# Shaping a nanobody against a MoaD/ThiS family protein

The target is a MoaD/ThiS family protein from Caulobacterales, or possibly one domain of it. The binding site combines a largely hydrophobic patch of beta strands with nearby loops and the C-terminal tail.

Target sequence: MDERRRGRELAADLRPSAGNLLRRGGAPRMISVFVPSQLTAYTGGVTRVQAQGGTVGAVLDDLDRAYPGLKFRVIDEQDRVRRHMRLFVGQEETRDVRRSIAPGEELLIFGALSGG

Starting nanobody: EVQLVESGGGLVQAGDSLRLSCTASGRTLDDLVVAWFRQAPGKEREFVSVIIARVNLADYADSVRGRFSISADSAKNTVYLQMNSLKPEDTAVYYCAVVDLFAVDAYSDPDDYDHWGQGTQVTVSS

In silico complex, binder last:
């Protein structure tokens, strides 16, 4: 499956909740996701991929469907961001998978932003 | 091909301020991790500060935290290091270094950086 070029549509029969007001017109939301070099083995060497979802967690779930195993490198089984991982929605760092992602925003995943 | 030009070094007295500049050409700052390192005589190159403009992240070595401030001007493709309350132990050659944003691993490790400026001397006398 070529996830980089896929015109993937969510099977978007899910009823929107009040928190899903960003989905309009029925088209899936595509989010640009930047994957750090430590994890590009999961994406076949690609550092920028597309995923669907309105939150960090939903985007990670979609990424894991396309690239099995990637999600658990980023979050644990309790949906907590792993200690060594840093996530940004645009310029705002977050450790909360419920953080919404608006159209035009991007998710950036870093695996070792350490100062020593 | 990235080229880096540092400037702003000089001889100052303890307690003075200097501002260093690092101007990049060939690549936009939004695609780079930009760091300052310094090397005193007889010592290894040490991390000073980093900026990742894409995500508005800056960090500092403990020895300079609170005294130094890093910033970027994307229109000029230039990173600045404002050095306040300078001490004789800040005397070193200061280097600007860059690496591709998504290739960074440990931003305080000089071995992670692909391109280096030629350095600018900062000398702080007592």
């Amino acid at each position: 499956m070529d996830e980089r070029r896929r015109g993937r549509e969510l099977a978007a029969d899910l009823r929107p909740s009040a928190g899903n007001l960003l989905r309009r017109g029925g088209a899936p939301r595509m989010i640009s996701v930047f994957v750090p070099s430590q994890l590009t083995a999961y994406t076949g060497g690609v550092t920028r991929v597309q995923a669907q979802g309105g939150t960090v967690g939903a985007v990670l779930d979609d990424l894991d469907r396309a690239y099995p195993g990637l999600k658990f490198r980023v979050i644990d089984e309790q949906d907590r961001v792993r200690r060594h991982m840093r996530l940004f929605v645009g310029q705002e760092e977050t450790r909360d998978v419920r953080r919404s992602i608006a159209p035009g925003e991007e998710l950036l995943i870093f695996g070792a932003l350490s100062g020593g | 091909e990235v080229q880096l030009v540092e400037s702003g070094g000089g001889l100052v007295q303890a307690g003075d301020s200097l501002r260093l500049s690092c101007t990049a050409s060939g690549r936009t700052l939004d695609d780079l991790v930009v760091a300052w390192f310094r090397q005193a005589p007889g010592k290894e190159r040490e991390f000073v500060s980093v900026i990742i403009a894409r995500v508005n992240l800056a960090d500092y070595a403990d020895s300079v935290r609170g005294r130094f401030s890093i910033s970027a001007d994307s229109a000029k493709n230039t990173v600045y290091l404002q050095m306040n309350s300078l001490k004789p132990e800040d005397t070193a050659v200061y280097y600007c270094a860059v690496v591709d944003l998504f290739a960074v691993d440990a931003y305080s490790d000089p071995d992670d950086y692909d391109h280096w400026g030629q350095g600018t001397q900062v000398t702080v006398s007592s």

All structures and binding effects here are computed predictions, not measurements. Numbering is sequential along each chain, with no antibody scheme, and residues belong to the nanobody unless marked as the target's.

The nanobody begins with its CDR2 loop mostly against the strands, and CDR3 reaching from target Ser37 to the tail. Each design modifies the best one so far, called the incumbent.

## The strand patch and its edges

If the I52T, F102I and A106M variant were made, would it lose grip on the target? Yes, its predicted grip loosens sharply. Ile52 normally rests on target Leu113, and Phe102 on target Phe34, Thr47, Leu108 and Phe110, while Ala106 only grazes the tail. Lost packing or crowding could be responsible, but the model cannot place this variant reliably.

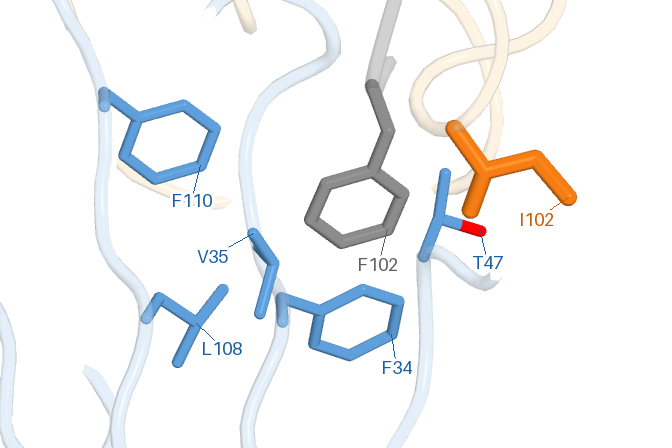
F102I near target Phe34, Thr47, Leu108 and Phe110, with the old side chain gray, the new one orange and target residues blue. Each close-up shows one of several predicted models, with close polar atoms joined by dashes; the discussion ignores those that don't recur across predictions.

Do V55T, A103I and A106D make the nanobody a weaker binder? Yes, it is predicted to be much weaker. Val55 sits against target Phe88, Leu108 and Phe110, whereas both alanines hardly reach the target. With no dependable structure, the effects of the added hydroxyl, bulk and charge remain unclear.

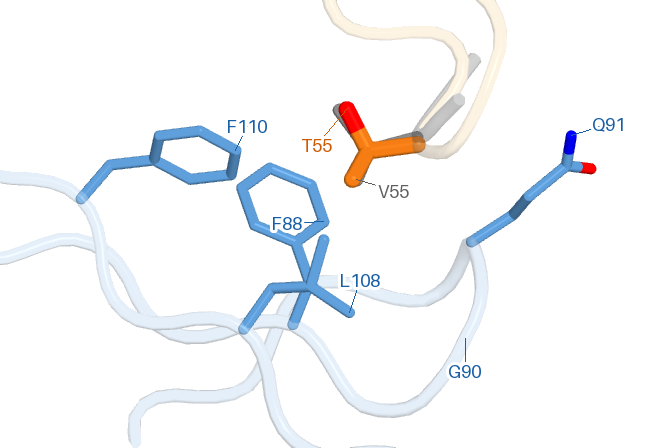
V55T beside target Phe88, Leu108 and Phe110.

How do L57F and A106V rate as changes to binding? They are predicted to be beneficial, and this design becomes the incumbent. Leu57 lies on target Phe88, but the larger Phe57 meets target Leu113, a plausible hydrophobic partner for a ring. Val106 only brushes the tail. Val104 gains target Phe110 as Val55 and Phe102 lose it, so the benefit may reflect broader repacking.

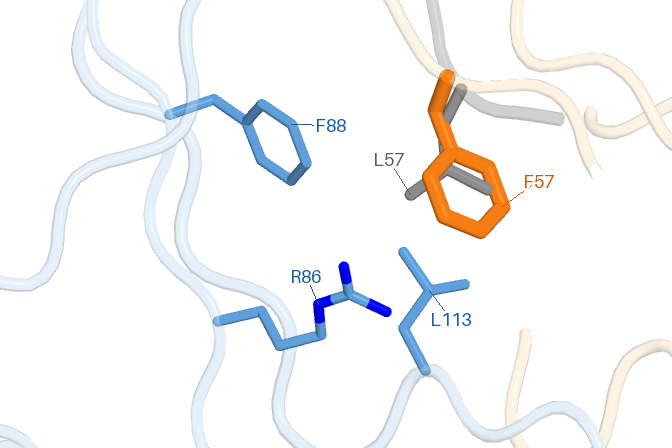
L57F among target Arg86, Phe88 and Leu113.

How should the F57Y, L101M and A103E variant rank against the incumbent? Above it in predicted binding, so all three substitutions carry forward. Tyr57 keeps target Leu113 and adds target Phe88. The flexible Met101 meets target Leu108, where leucine touches target Phe34 and Phe110, and Val55 recovers target Phe110. Glu103 stays peripheral. A better fit on the strands seems plausible, though no single substitution can claim it.

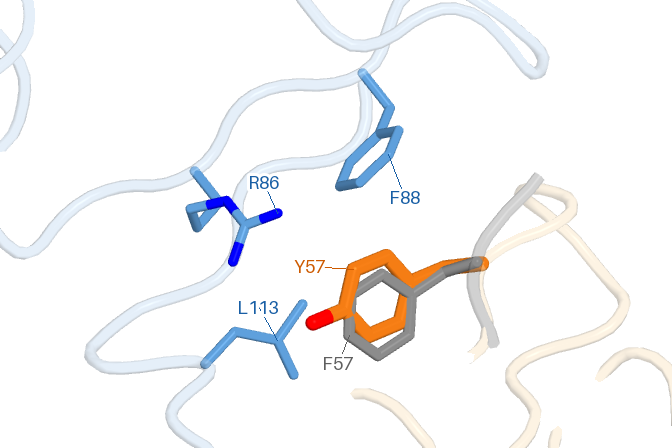
F57Y with target Arg86, Phe88 and Leu113.

## The tail and the target's Ser37 loop

Would Y57K, V106F and Y107D loosen the nanobody's grip? Yes, greatly, according to the prediction, and no reliable pose emerges. In the incumbent, Tyr107 lies along target Leu113, Ser114 and Gly115 and hydrogen-bonds to the tail's backbone. Both tyrosines around target Leu113 become charged residues, which probably suit it poorly. The bulkier Phe106 may also matter.

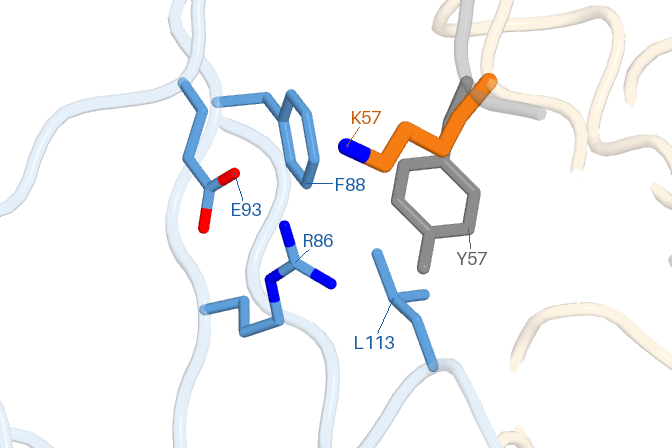
Y57K near target Arg86, Phe88, Glu93 and Leu113.

Do N56W, E103N and Y107R weaken binding? Yes, modelled binding is far weaker. Trp56 adds hydrogen bonds to target Gln91 and Asn103 remains marginal, but Arg107 gives up tyrosine's hold on the tail. The nanobody shifts, and Phe102 loses its backbone bond to target Ser37. New contacts at one edge apparently cannot repay those losses.

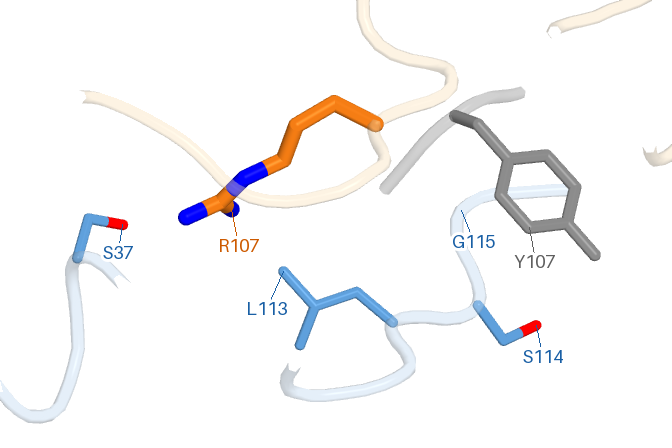
Y107R with target Ser37, Leu113, Ser114 and Gly115.

How would you rate E103G, D105E and Y107P? Most likely very harmful, by the prediction. There is no trustworthy structure, but the incumbent's Asp105 and Tyr107 both form backbone hydrogen bonds with target Ser114. Proline lacks both an amide hydrogen and an aromatic ring, so it could disrupt this pairing, while Gly103 may make the loop floppier.

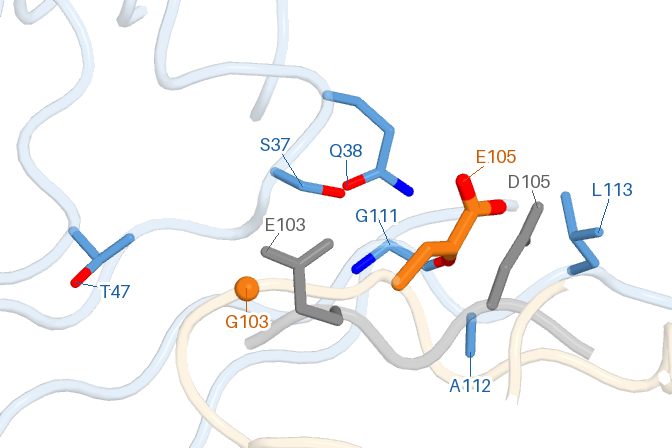
D105E and E103G near target Ser37, Gln38 and Ala112.

Where does the N56G, F102T and D105L variant rank? Its computed binding is above the incumbent's, and it takes over. Leu105 keeps the backbone bond to target Ser114 and adds packing against target Gln38 and Ala112, suggesting that a nonpolar side chain fits here. Thr102 preserves phenylalanine's contacts with target Ser37 and Thr47, so the ring seems dispensable. Gly56 largely lets go of target Gln91. Credit belongs to the three together.

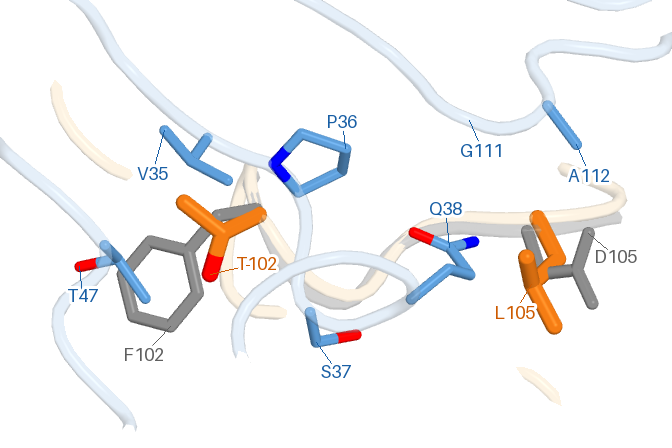
F102T and D105L beside target Ser37, Gln38, Thr47 and Ala112.

Would M101L, T102F and L105D cost the nanobody its grip? Yes, the expected grip is much looser. The backbone pairings survive, but Asp105 lacks leucine's packing on target Gln38 and Ala112, and Leu101 trades target Phe34 and Leu108 for target Phe110. Ile52, Arg54 and Val55 each lose a strand contact too. Side-chain fit appears to matter even with the backbone anchored.

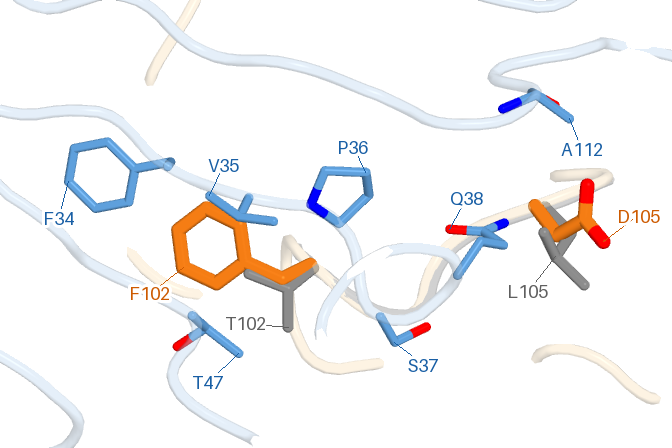
T102F and L105D near target Ser37, Gln38, Thr47 and Ala112.

## CDR2 and the tail-facing end of CDR3

Do V55I, G56K and V106I make a weaker binder? No, predicted binding is about unchanged, and the incumbent stays. Ile55 touches the same three hydrophobic residues as valine, Lys56 reaches target Gln91, and Ile106 still only skims the tail. Losses elsewhere, including Ala53's backbone bond to target Gln91, may offset any gain.

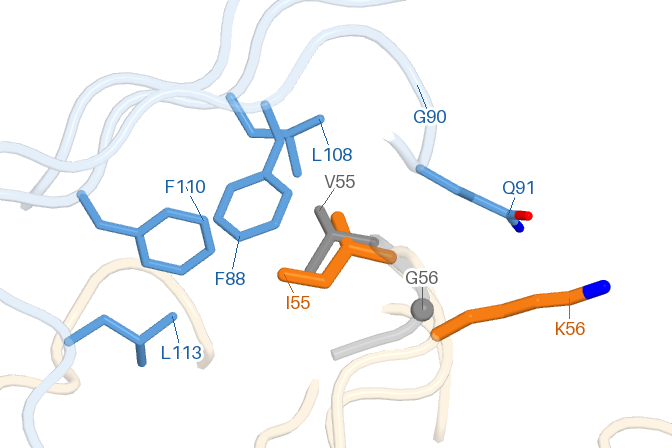
V55I and G56K by target Phe88, Gln91, Leu108 and Phe110.

How do Y57A, E103D and Y107F rate? They are predicted to be strongly harmful. Ala57 contacts target Phe88 in place of tyrosine's partners, target Arg86 and Leu113. The pose shifts, and Phe107 lacks the backbone bond to target Ser114, although Asp103 gains a hydrogen bond to target Ser37. Positions 52, 57 and 107 all release target Leu113, a likely cause that cannot be pinned on Tyr107's hydroxyl alone.

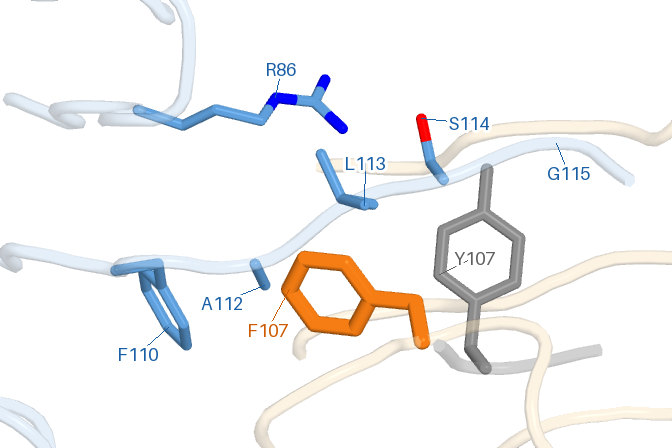
Y107F with target Phe110, Leu113, Ser114 and Gly115.

How should the R54G and Y107D variant be ranked? Far below the incumbent in predicted binding, with no convincing pose. Arg54 normally forms a salt bridge with target Glu106 and lies across target Phe34 and Leu108, despite the like charge of target Arg48 nearby. Removing it along with the Tyr107 ring probably weakens two separate parts of the interface.

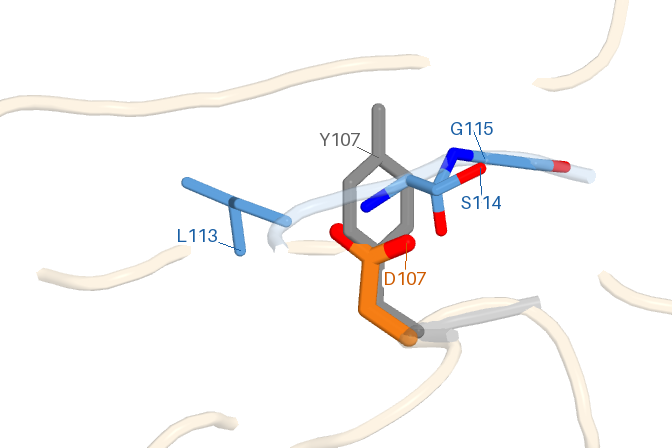
Y107D, laid onto the incumbent's pose, beside target Leu113, Ser114 and Gly115.

If A53Y, Y57V and V106Y were introduced, would the grip loosen? Yes, substantially, in the model. Tyr53 keeps the backbone bond to target Gln91, and Tyr106 makes fuller contact with target Ser114. However, Val57 leaves target Arg86 and Leu113 for target Phe88, and Ile52 and Arg54 each shed a strand contact. Valine may be too short to reach the tail, though the new tyrosines could share the blame.

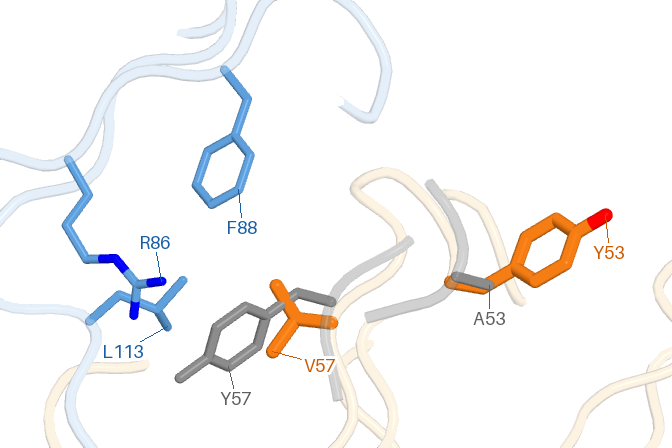
Y57V and A53Y with target Arg86, Phe88 and Leu113.

Do M101H, E103G and Y107K weaken the binder? Yes, computed binding falls steeply, and the pose is uncertain. Met101 normally covers target Phe34 and Leu108, and Tyr107 covers the tail. More polar replacements plausibly suit both surfaces less well, while Glu103 has little direct contact to lose.

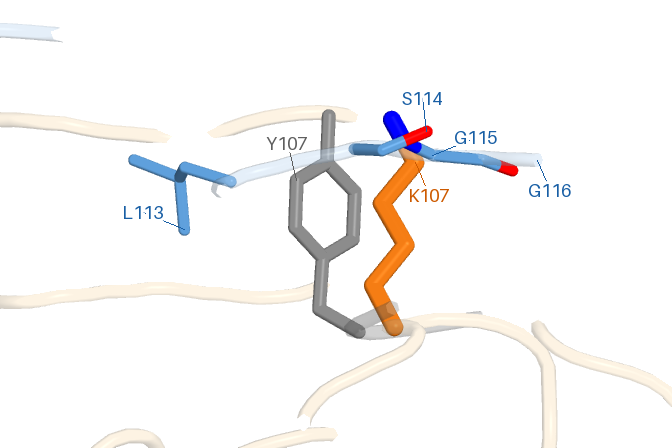
Y107K, overlaid on the incumbent's pose, along target Leu113 through Gly116.

What rating do R54F, L105I and S108G earn? Very harmful, the prediction says. Phe54 cannot form arginine's salt bridge, Ile105 branches closer to the backbone than leucine, and Gly108 lacks the side chain that hydrogen-bonds to target Gly115. Any of these could matter, and no reliable structure distinguishes them.

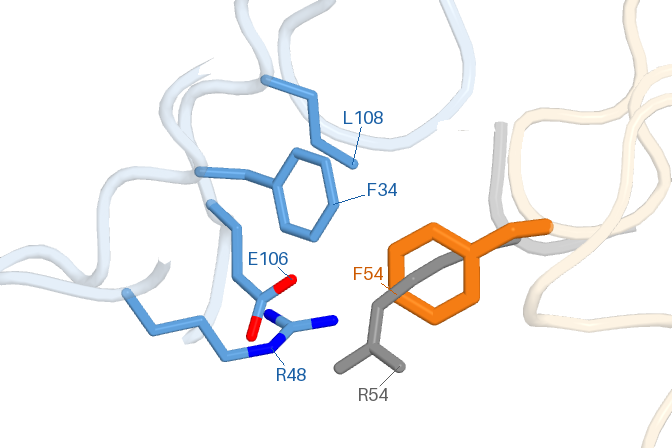
R54F among target Phe34, Arg48, Glu106 and Leu108.

Where does the V55S and G56Y variant stand against the incumbent? Roughly level in predicted binding, so it is not adopted. Ser55 retains only target Phe88 of valine's three partners, while Tyr56 leans on target Gln91. Ala53's bond to that glutamine and Leu105's contact with target Gln38 disappear. The contacts do not readily explain why these losses cost so little.

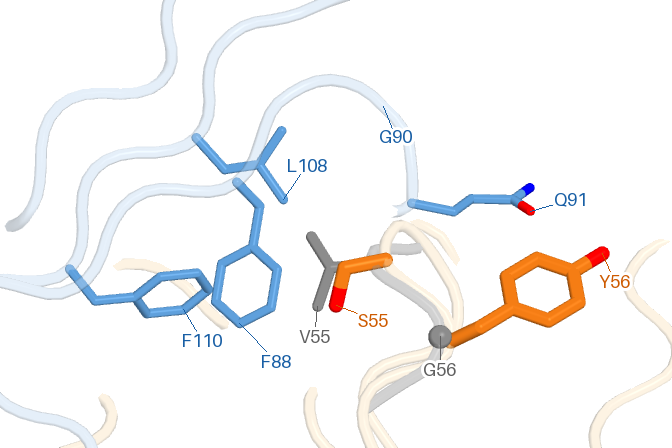
V55S and G56Y near target Phe88, Gln91, Leu108 and Phe110.

## The whole interface

The best design carries N56G, L57Y, L101M, F102T, A103E, D105L and A106V. It is predicted to bind far better than the starting nanobody, with a confidently modelled interface.

Final sequence: EVQLVESGGGLVQAGDSLRLSCTASGRTLDDLVVAWFRQAPGKEREFVSVIIARVGYADYADSVRGRFSISADSAKNTVYLQMNSLKPEDTAVYYCAVVDMTEVLVYSDPDDYDHWGQGTQVTVSS

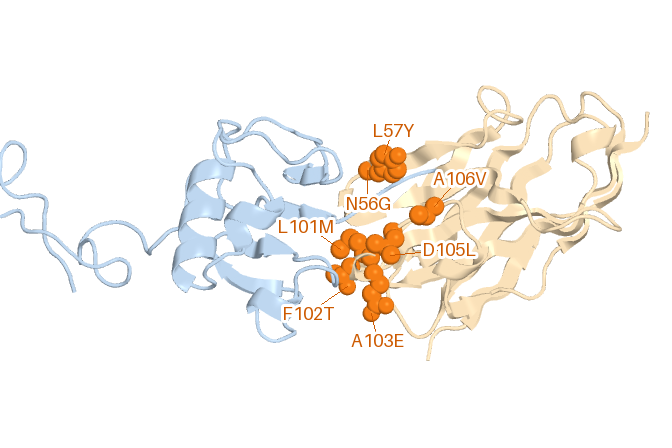
The final complex, with the target pale blue, the nanobody pale orange and side chains that differ from the start as orange spheres.

The predictions favor holding the target's tail and strands together, although every substitution is tested in company. At the tail, they favor aromatic side chains around target Leu113, especially Tyr57 and Tyr107, supported by nonpolar Ile52 and Val104. Leu105 adds packing, Ser108 bonds to target Gly115, and the backbone at 105 and 107 pairs with target Ser114.

On the strands, they favor flexible, nonpolar Met101 over target Phe34 and Leu108, with Arg54 reaching target Glu106. Position 102 pairs its backbone with target Ser37, for which threonine suffices. Positions 55 and 56 appear more tolerant, and 103 and 106 make little contact.

The changes to avoid are those that recur in poorly predicted designs: replacing Tyr107, putting a small or charged residue at 57, and giving up Arg54, Met101 or Leu105.